Shaping a nanobody against the mRNA interferase RelE/StbE

A surface that mixes nonpolar side chains, acidic groups and the backbone of a strand poses a chemical problem: a binder must cover the greasy parts without stripping water from polar groups and leaving them unpaired. The site considered here, on the bacterial mRNA interferase RelE/StbE, is such a surface.

Target sequence: MSSYTIVLAFKAQKQLDKFSDHIATPILEAIANLAEDPRPSGCKKLKGRDGYRIRTGNYRIIYEIFDTDLVIDVVAVGHRKDIYE

Starting nanobody: QVQLQESGGGLVQAGGSLRLSCTTSGFNKKTDGVSWFRQAPGEEREFVGAISWFIGRTDYADSVKGRFTISRDNAKNTFYLQMNSLKTEDTAVYYCAKGSYYAVPRGPEDMDYWGQGTQVTVSS

All structures and binding outcomes here are computational estimates, and none has been measured. Residues are numbered sequentially along each chain, not by an antibody scheme. Mutations are always in the binder, and the starting design, which has no reliable pose on the target, is initially the best design so far.

Trial 1. K30I/R57I/Y101F gives a predicted loss. The mutations remove positive charges from CDR1 and CDR2 and a hydroxyl from CDR3. Neither design can be placed on the target with confidence, so contacts cannot explain the result, and the starting design stays.

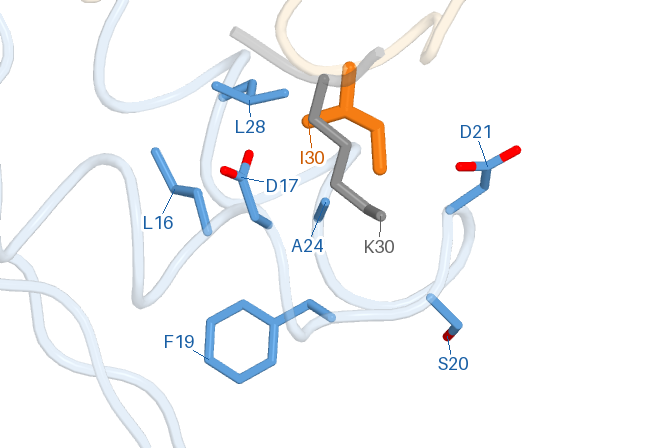
K30I near target Asp17, Phe19 and Asp21, with the old side chain gray, the new one orange and target residues blue. Each close-up shows one of several predicted models, with close polar atoms joined by dashes; the text goes by what most predictions agree on, which may be fewer bonds.

Trial 2. Y102H leaves the prediction essentially unchanged. A smaller, more polar ring enters CDR3, but the binding geometry remains uncertain, and the mutation is not kept.

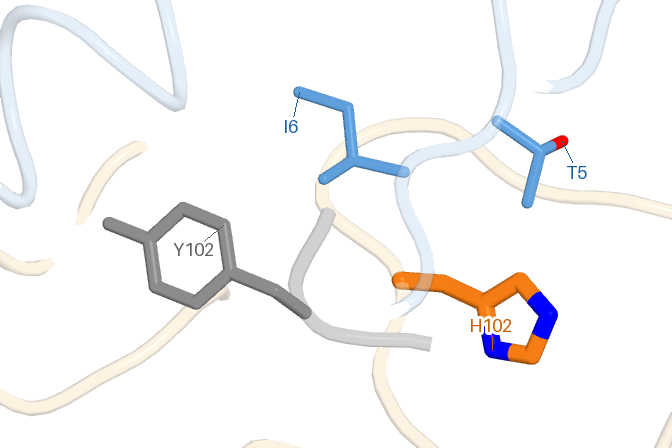
Y102H near target Thr5 and Ile6, with the old binder laid onto the new pose.

Trial 3. F54L brings a large predicted gain. The binder now has a credible pose, with Leu54 of CDR2 resting against target Asp21. A branched aliphatic side chain may fit this helical surface where a bulkier ring does not, although there are no reliable earlier contacts to compare. This becomes the best design so far.

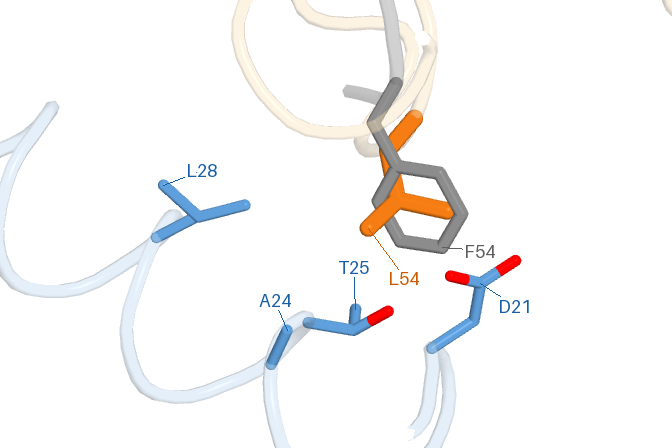
F54L beside target Asp21, Ala24, Thr25 and Leu28.

Trial 4. I55N is strongly disfavored by the calculation. Binder Ile55, also in CDR2, lies against Thr25, Leu28 and Glu29 of a target helix, whereas the variant has no dependable pose. An amide is probably a poor cover for the hydrocarbon portions of these side chains. Ile55 stays.

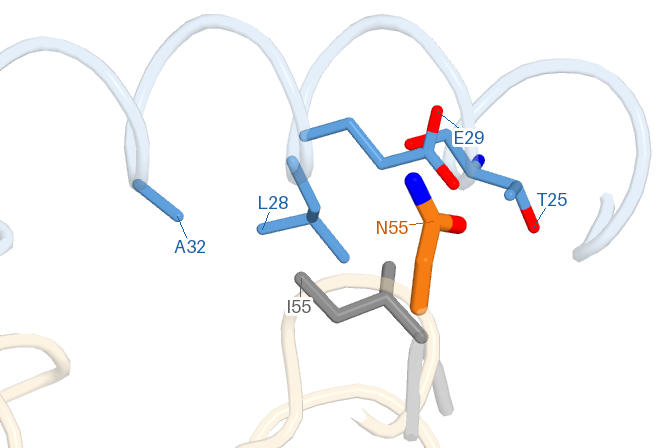
I55N near target Thr25, Leu28 and Glu29, with the variant laid onto the earlier design's pose.

Trial 5. A103L is about neutral in the calculation. Binder Ala103 in CDR3 touches target Ile6. Leucine keeps that contact, reaches target Ala32 and forms a backbone-to-backbone hydrogen bond with Ile6. The added contacts bring no clear predicted benefit, so alanine is retained.

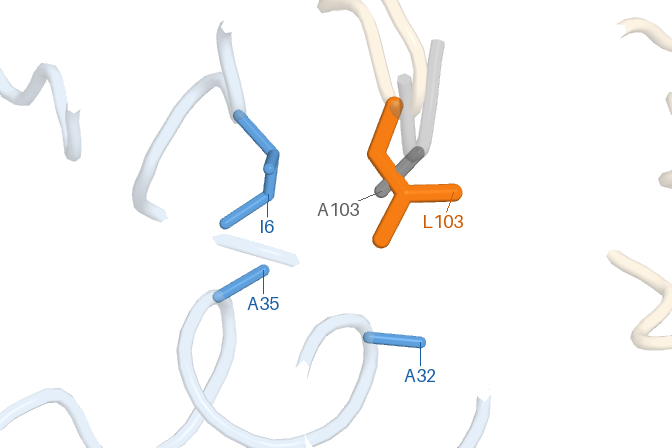
A103L beside target Ile6, Ala32 and Ala35.

Trial 6. Y102F yields a predicted gain. Binder Tyr102 sits among target Ile6, Leu8, Leu28, Ile31 and Ala32 and hydrogen bonds to the backbones of Ile6 and Leu28. Phenylalanine occupies the same patch, though without those bonds or the Ile31 contact in this model. Burying the hydroxyl in such nonpolar surroundings may cost more than its bond repays. Contacts also shift elsewhere: for example, the backbone of binder Lys30 replaces binder Asn28 in bonding to target Asp17. Phe102 is carried forward with Leu54.

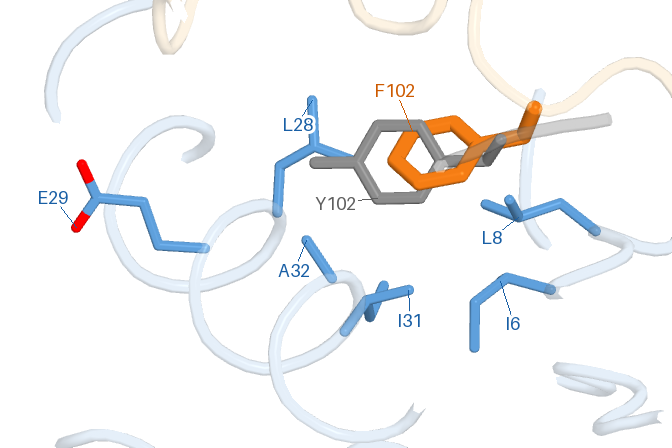
Y102F among target Ile6, Leu8, Leu28, Ile31 and Ala32.

Trial 7. I55S causes a large predicted loss. The packing on target Thr25, Leu28 and Glu29 gives way to an uncertain pose. Serine is both small and polar, and presumably cannot supply the nonpolar surface of isoleucine, which is retained.

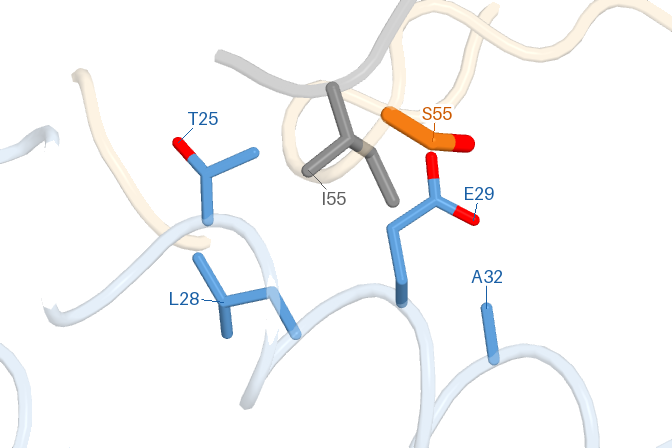
I55S near target Thr25, Leu28 and Glu29.

Trial 8. K29L/K30Y/I55W is heavily disfavored by the calculation and is discarded. Binder Lys29 only grazes target Asp17, but Lys30 forms a salt bridge with target Asp21 and a hydrogen bond to the backbone of target Phe19. The variant, which cannot be placed reliably, removes that charge and puts a bulky ring at position 55. Either change could be responsible.

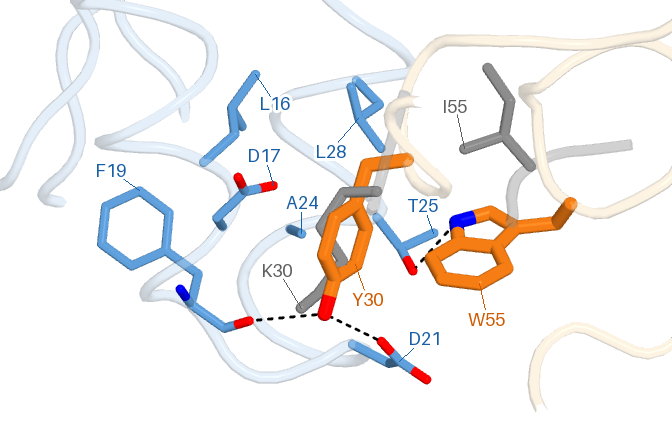
K30Y/I55W near target Asp17, Phe19, Asp21, Thr25 and Leu28.

Trial 9. With K30Y/W53H/V104Y, the predicted loss is large. In the best design so far, Lys30 pairs with target Asp21, Trp53 brushes the same residue, and Val104 lies on target Thr5 and Val7. No trustworthy pose survives the mutations, whose effects cannot be separated, and none is kept.

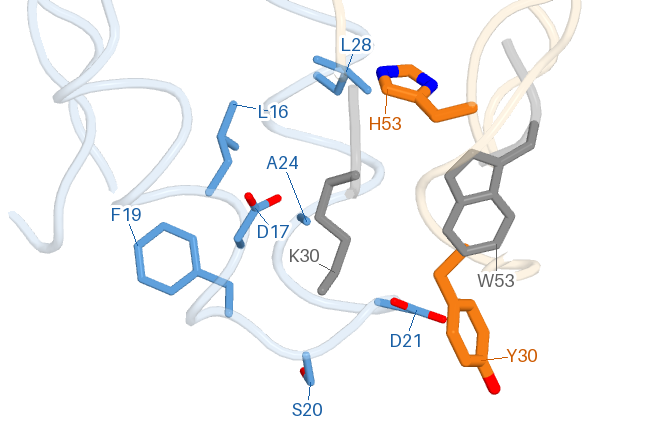
K30Y/W53H near target Asp17, Phe19 and Asp21, with the variant laid onto the earlier design's pose.

Trial 10. K30F produces a large predicted loss by itself. The pose again becomes uncertain. A phenyl ring can reproduce neither the salt bridge to target Asp21 nor the side-chain hydrogen bond to the Phe19 backbone, which suggests that lysine's charged tip helps locate CDR1. Lys30 stays.

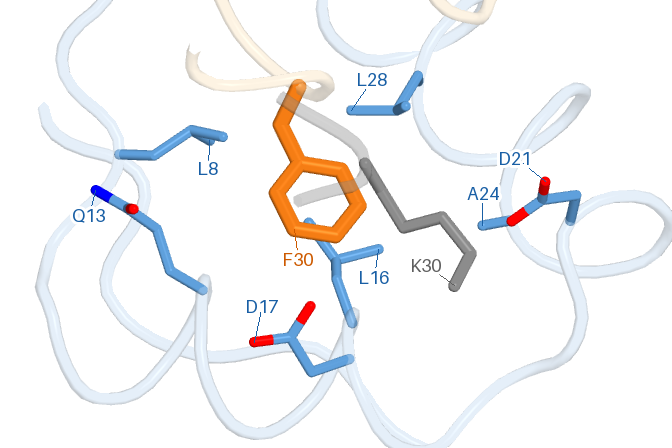
K30F near target Leu16, Asp17, Asp21 and Ala24.

Trial 11. K29E/W53I/F102Y is strongly disfavored by the calculation and is set aside. Binder positions 29 and 53 lose their faint contacts, while Tyr102 touches the same target residues as Phe102. These small differences do not explain so large a loss. Glu29 may be repelled by target Asp17, and the restored hydroxyl reverses the mutation favored in trial 6, but neither effect is isolated here.

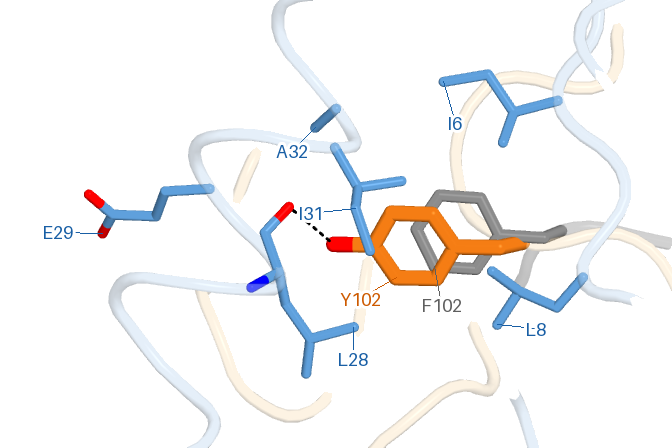
F102Y among target Ile6, Leu8, Leu28 and Ala32.

Trial 12. I55V leads to a large predicted loss. Valine still meets target Leu28 and Glu29 but no longer reaches Thr25. Binder Leu54 also loses contact with target Ala24, and binder Lys30 loses its backbone bond to target Asp17. Since valine is just one carbon smaller, position 55 seems to need reach and shape as well as nonpolar character. Isoleucine is kept.

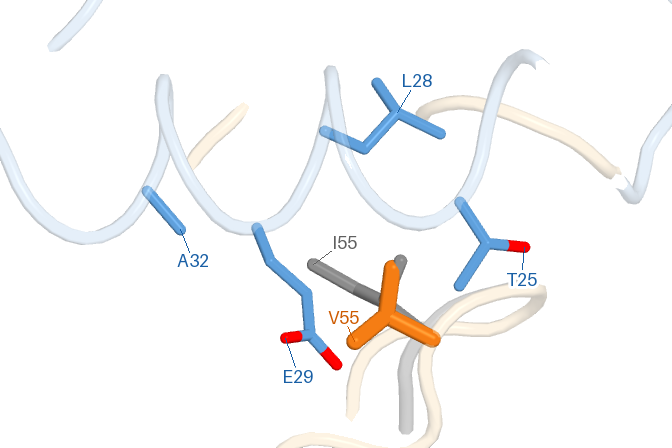
I55V beside target Thr25, Leu28 and Glu29.

Trial 13. For L54M/I55M/R57P, the calculation returns a large loss. Binder Leu54 and Ile55 line the target helix, and Arg57 rests on target Ala32 while hydrogen bonding to Asn33. The variant has no well-defined pose and is dropped. Flexible methionines may fit less snugly, and proline both removes the arginine's hydrogen-bond donors and constrains the backbone.

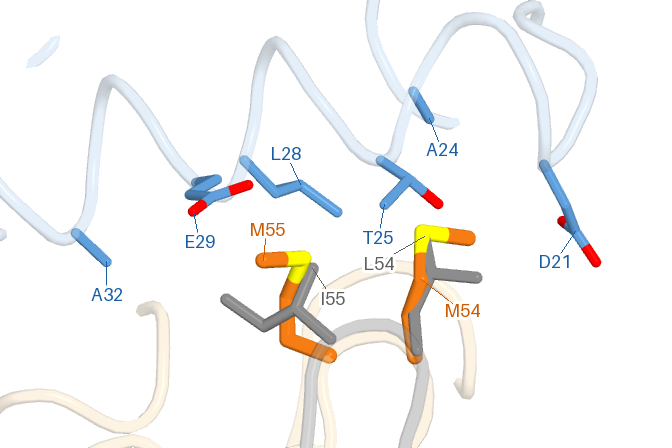
L54M/I55M near target Asp21, Ala24, Thr25, Leu28 and Glu29.

Trial 14. K29H/K30M/R57I is sharply disfavored by the calculation. It removes the binder's charged partners for target Asp21 and Asn33, and no reliable pose remains. The result agrees with trial 10, although Lys30 cannot take sole blame. The best design so far is unchanged.

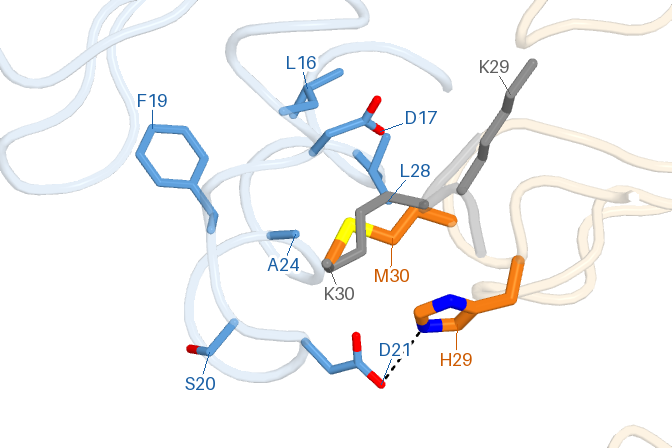
K29H/K30M near target Asp17, Phe19 and Asp21.

Trial 15. W53R/A103L/V104G is favored by the calculation. Binder Ala103 has no steady contact at this stage, whereas Leu103 packs against target Ile6 and Ala32 and pairs its backbone with that of Ile6. Gly104 gives up valine's packing on target Thr5 and Val7, only skimming Thr5, and Arg53 makes no persistent contact. Elsewhere, binder Thr31 gains contact with target Leu28, and binder Asn28 takes over from Lys30 in bonding to target Asp17. Glycine may let CDR3 settle against the strand, but A103L alone is neutral in trial 5, and no single mutation can be credited. All three are carried forward.

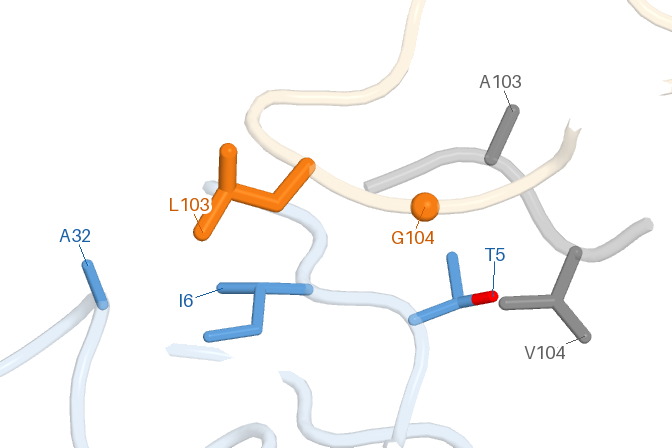
A103L/V104G near target Thr5, Ile6 and Ala32, with the old binder laid onto the new pose.

Trial 16. R106L results in a predicted loss. Neither side chain at this CDR3 position holds a steady contact with the target, but neighboring binder Pro105 loses its packing on target Thr5. The effect may be indirect, through loop shape or charge. Arg106 stays.

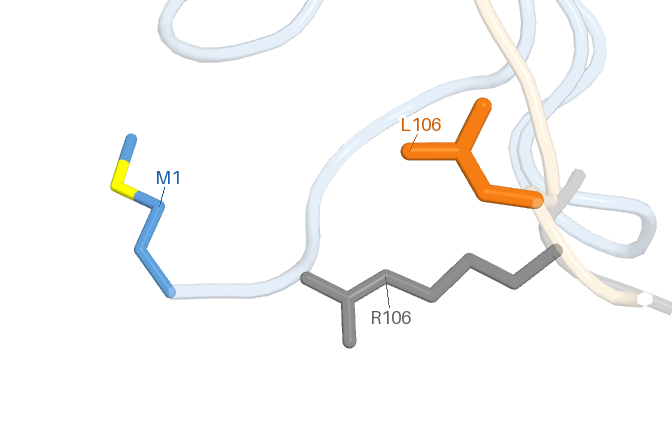
R106L with target Met1.

Trial 17. R106G is disfavored by the calculation. Glycine likewise has no lasting target contact, and binder Pro105 again leaves target Thr5. Similar results from a bulky and a minimal replacement suggest that something particular to arginine supports the loop, so it is retained.

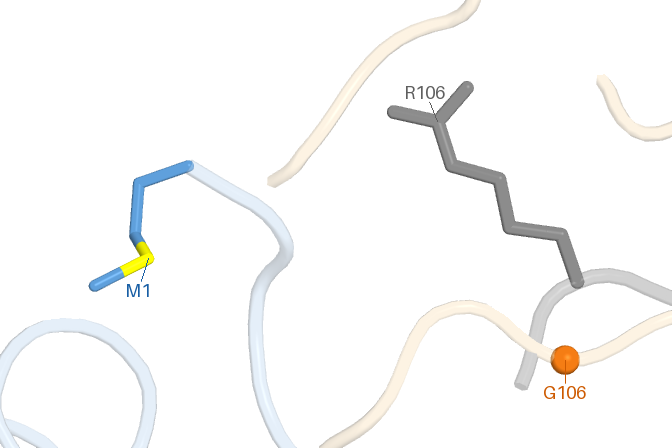
R106G with target Met1.

The best design overall comes from trial 15 and carries W53R/F54L/Y102F/A103L/V104G. It shows a large predicted gain over the start, and its interface is modelled with confidence.

Final sequence: QVQLQESGGGLVQAGGSLRLSCTTSGFNKKTDGVSWFRQAPGEEREFVGAISRLIGRTDYADSVKGRFTISRDNAKNTFYLQMNSLKTEDTAVYYCAKGSYFLGPRGPEDMDYWGQGTQVTVSS

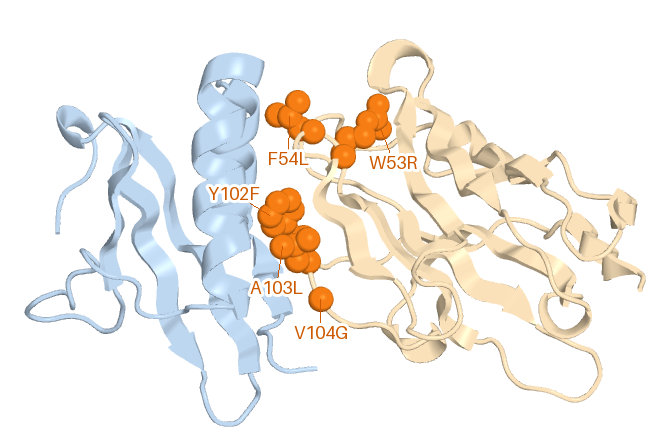
The final complex, with the target pale blue, the binder pale orange and side chains that differ from the start as orange spheres.

The predictions favor a nonpolar center with polar partners around it. At the center, binder Phe102 covers target Ile6, Leu8, Leu28, Ile31 and Ala32, and is preferred to tyrosine. In the final model, both it and Leu103 form backbone hydrogen bonds with target Ile6, though Leu103 is favored only as part of a set with Arg53 and Gly104. Along the target helix, the calculation prefers branched aliphatic side chains: leucine at binder position 54 and, quite specifically, isoleucine at 55.

Around this center, the favored design pairs binder Lys30 with target Asp21, while binder Asn28, Thr31 and Arg57 hydrogen bond to target Asp17, Gln13 and Asn33, respectively. Of these binder residues, only Lys30 is tested alone. The predictions argue against trading its charge for a hydrophobic group, restoring phenylalanine at 54, making position 55 smaller or polar, or replacing Arg106 with leucine or glycine, even though that arginine has no steady contact with the target.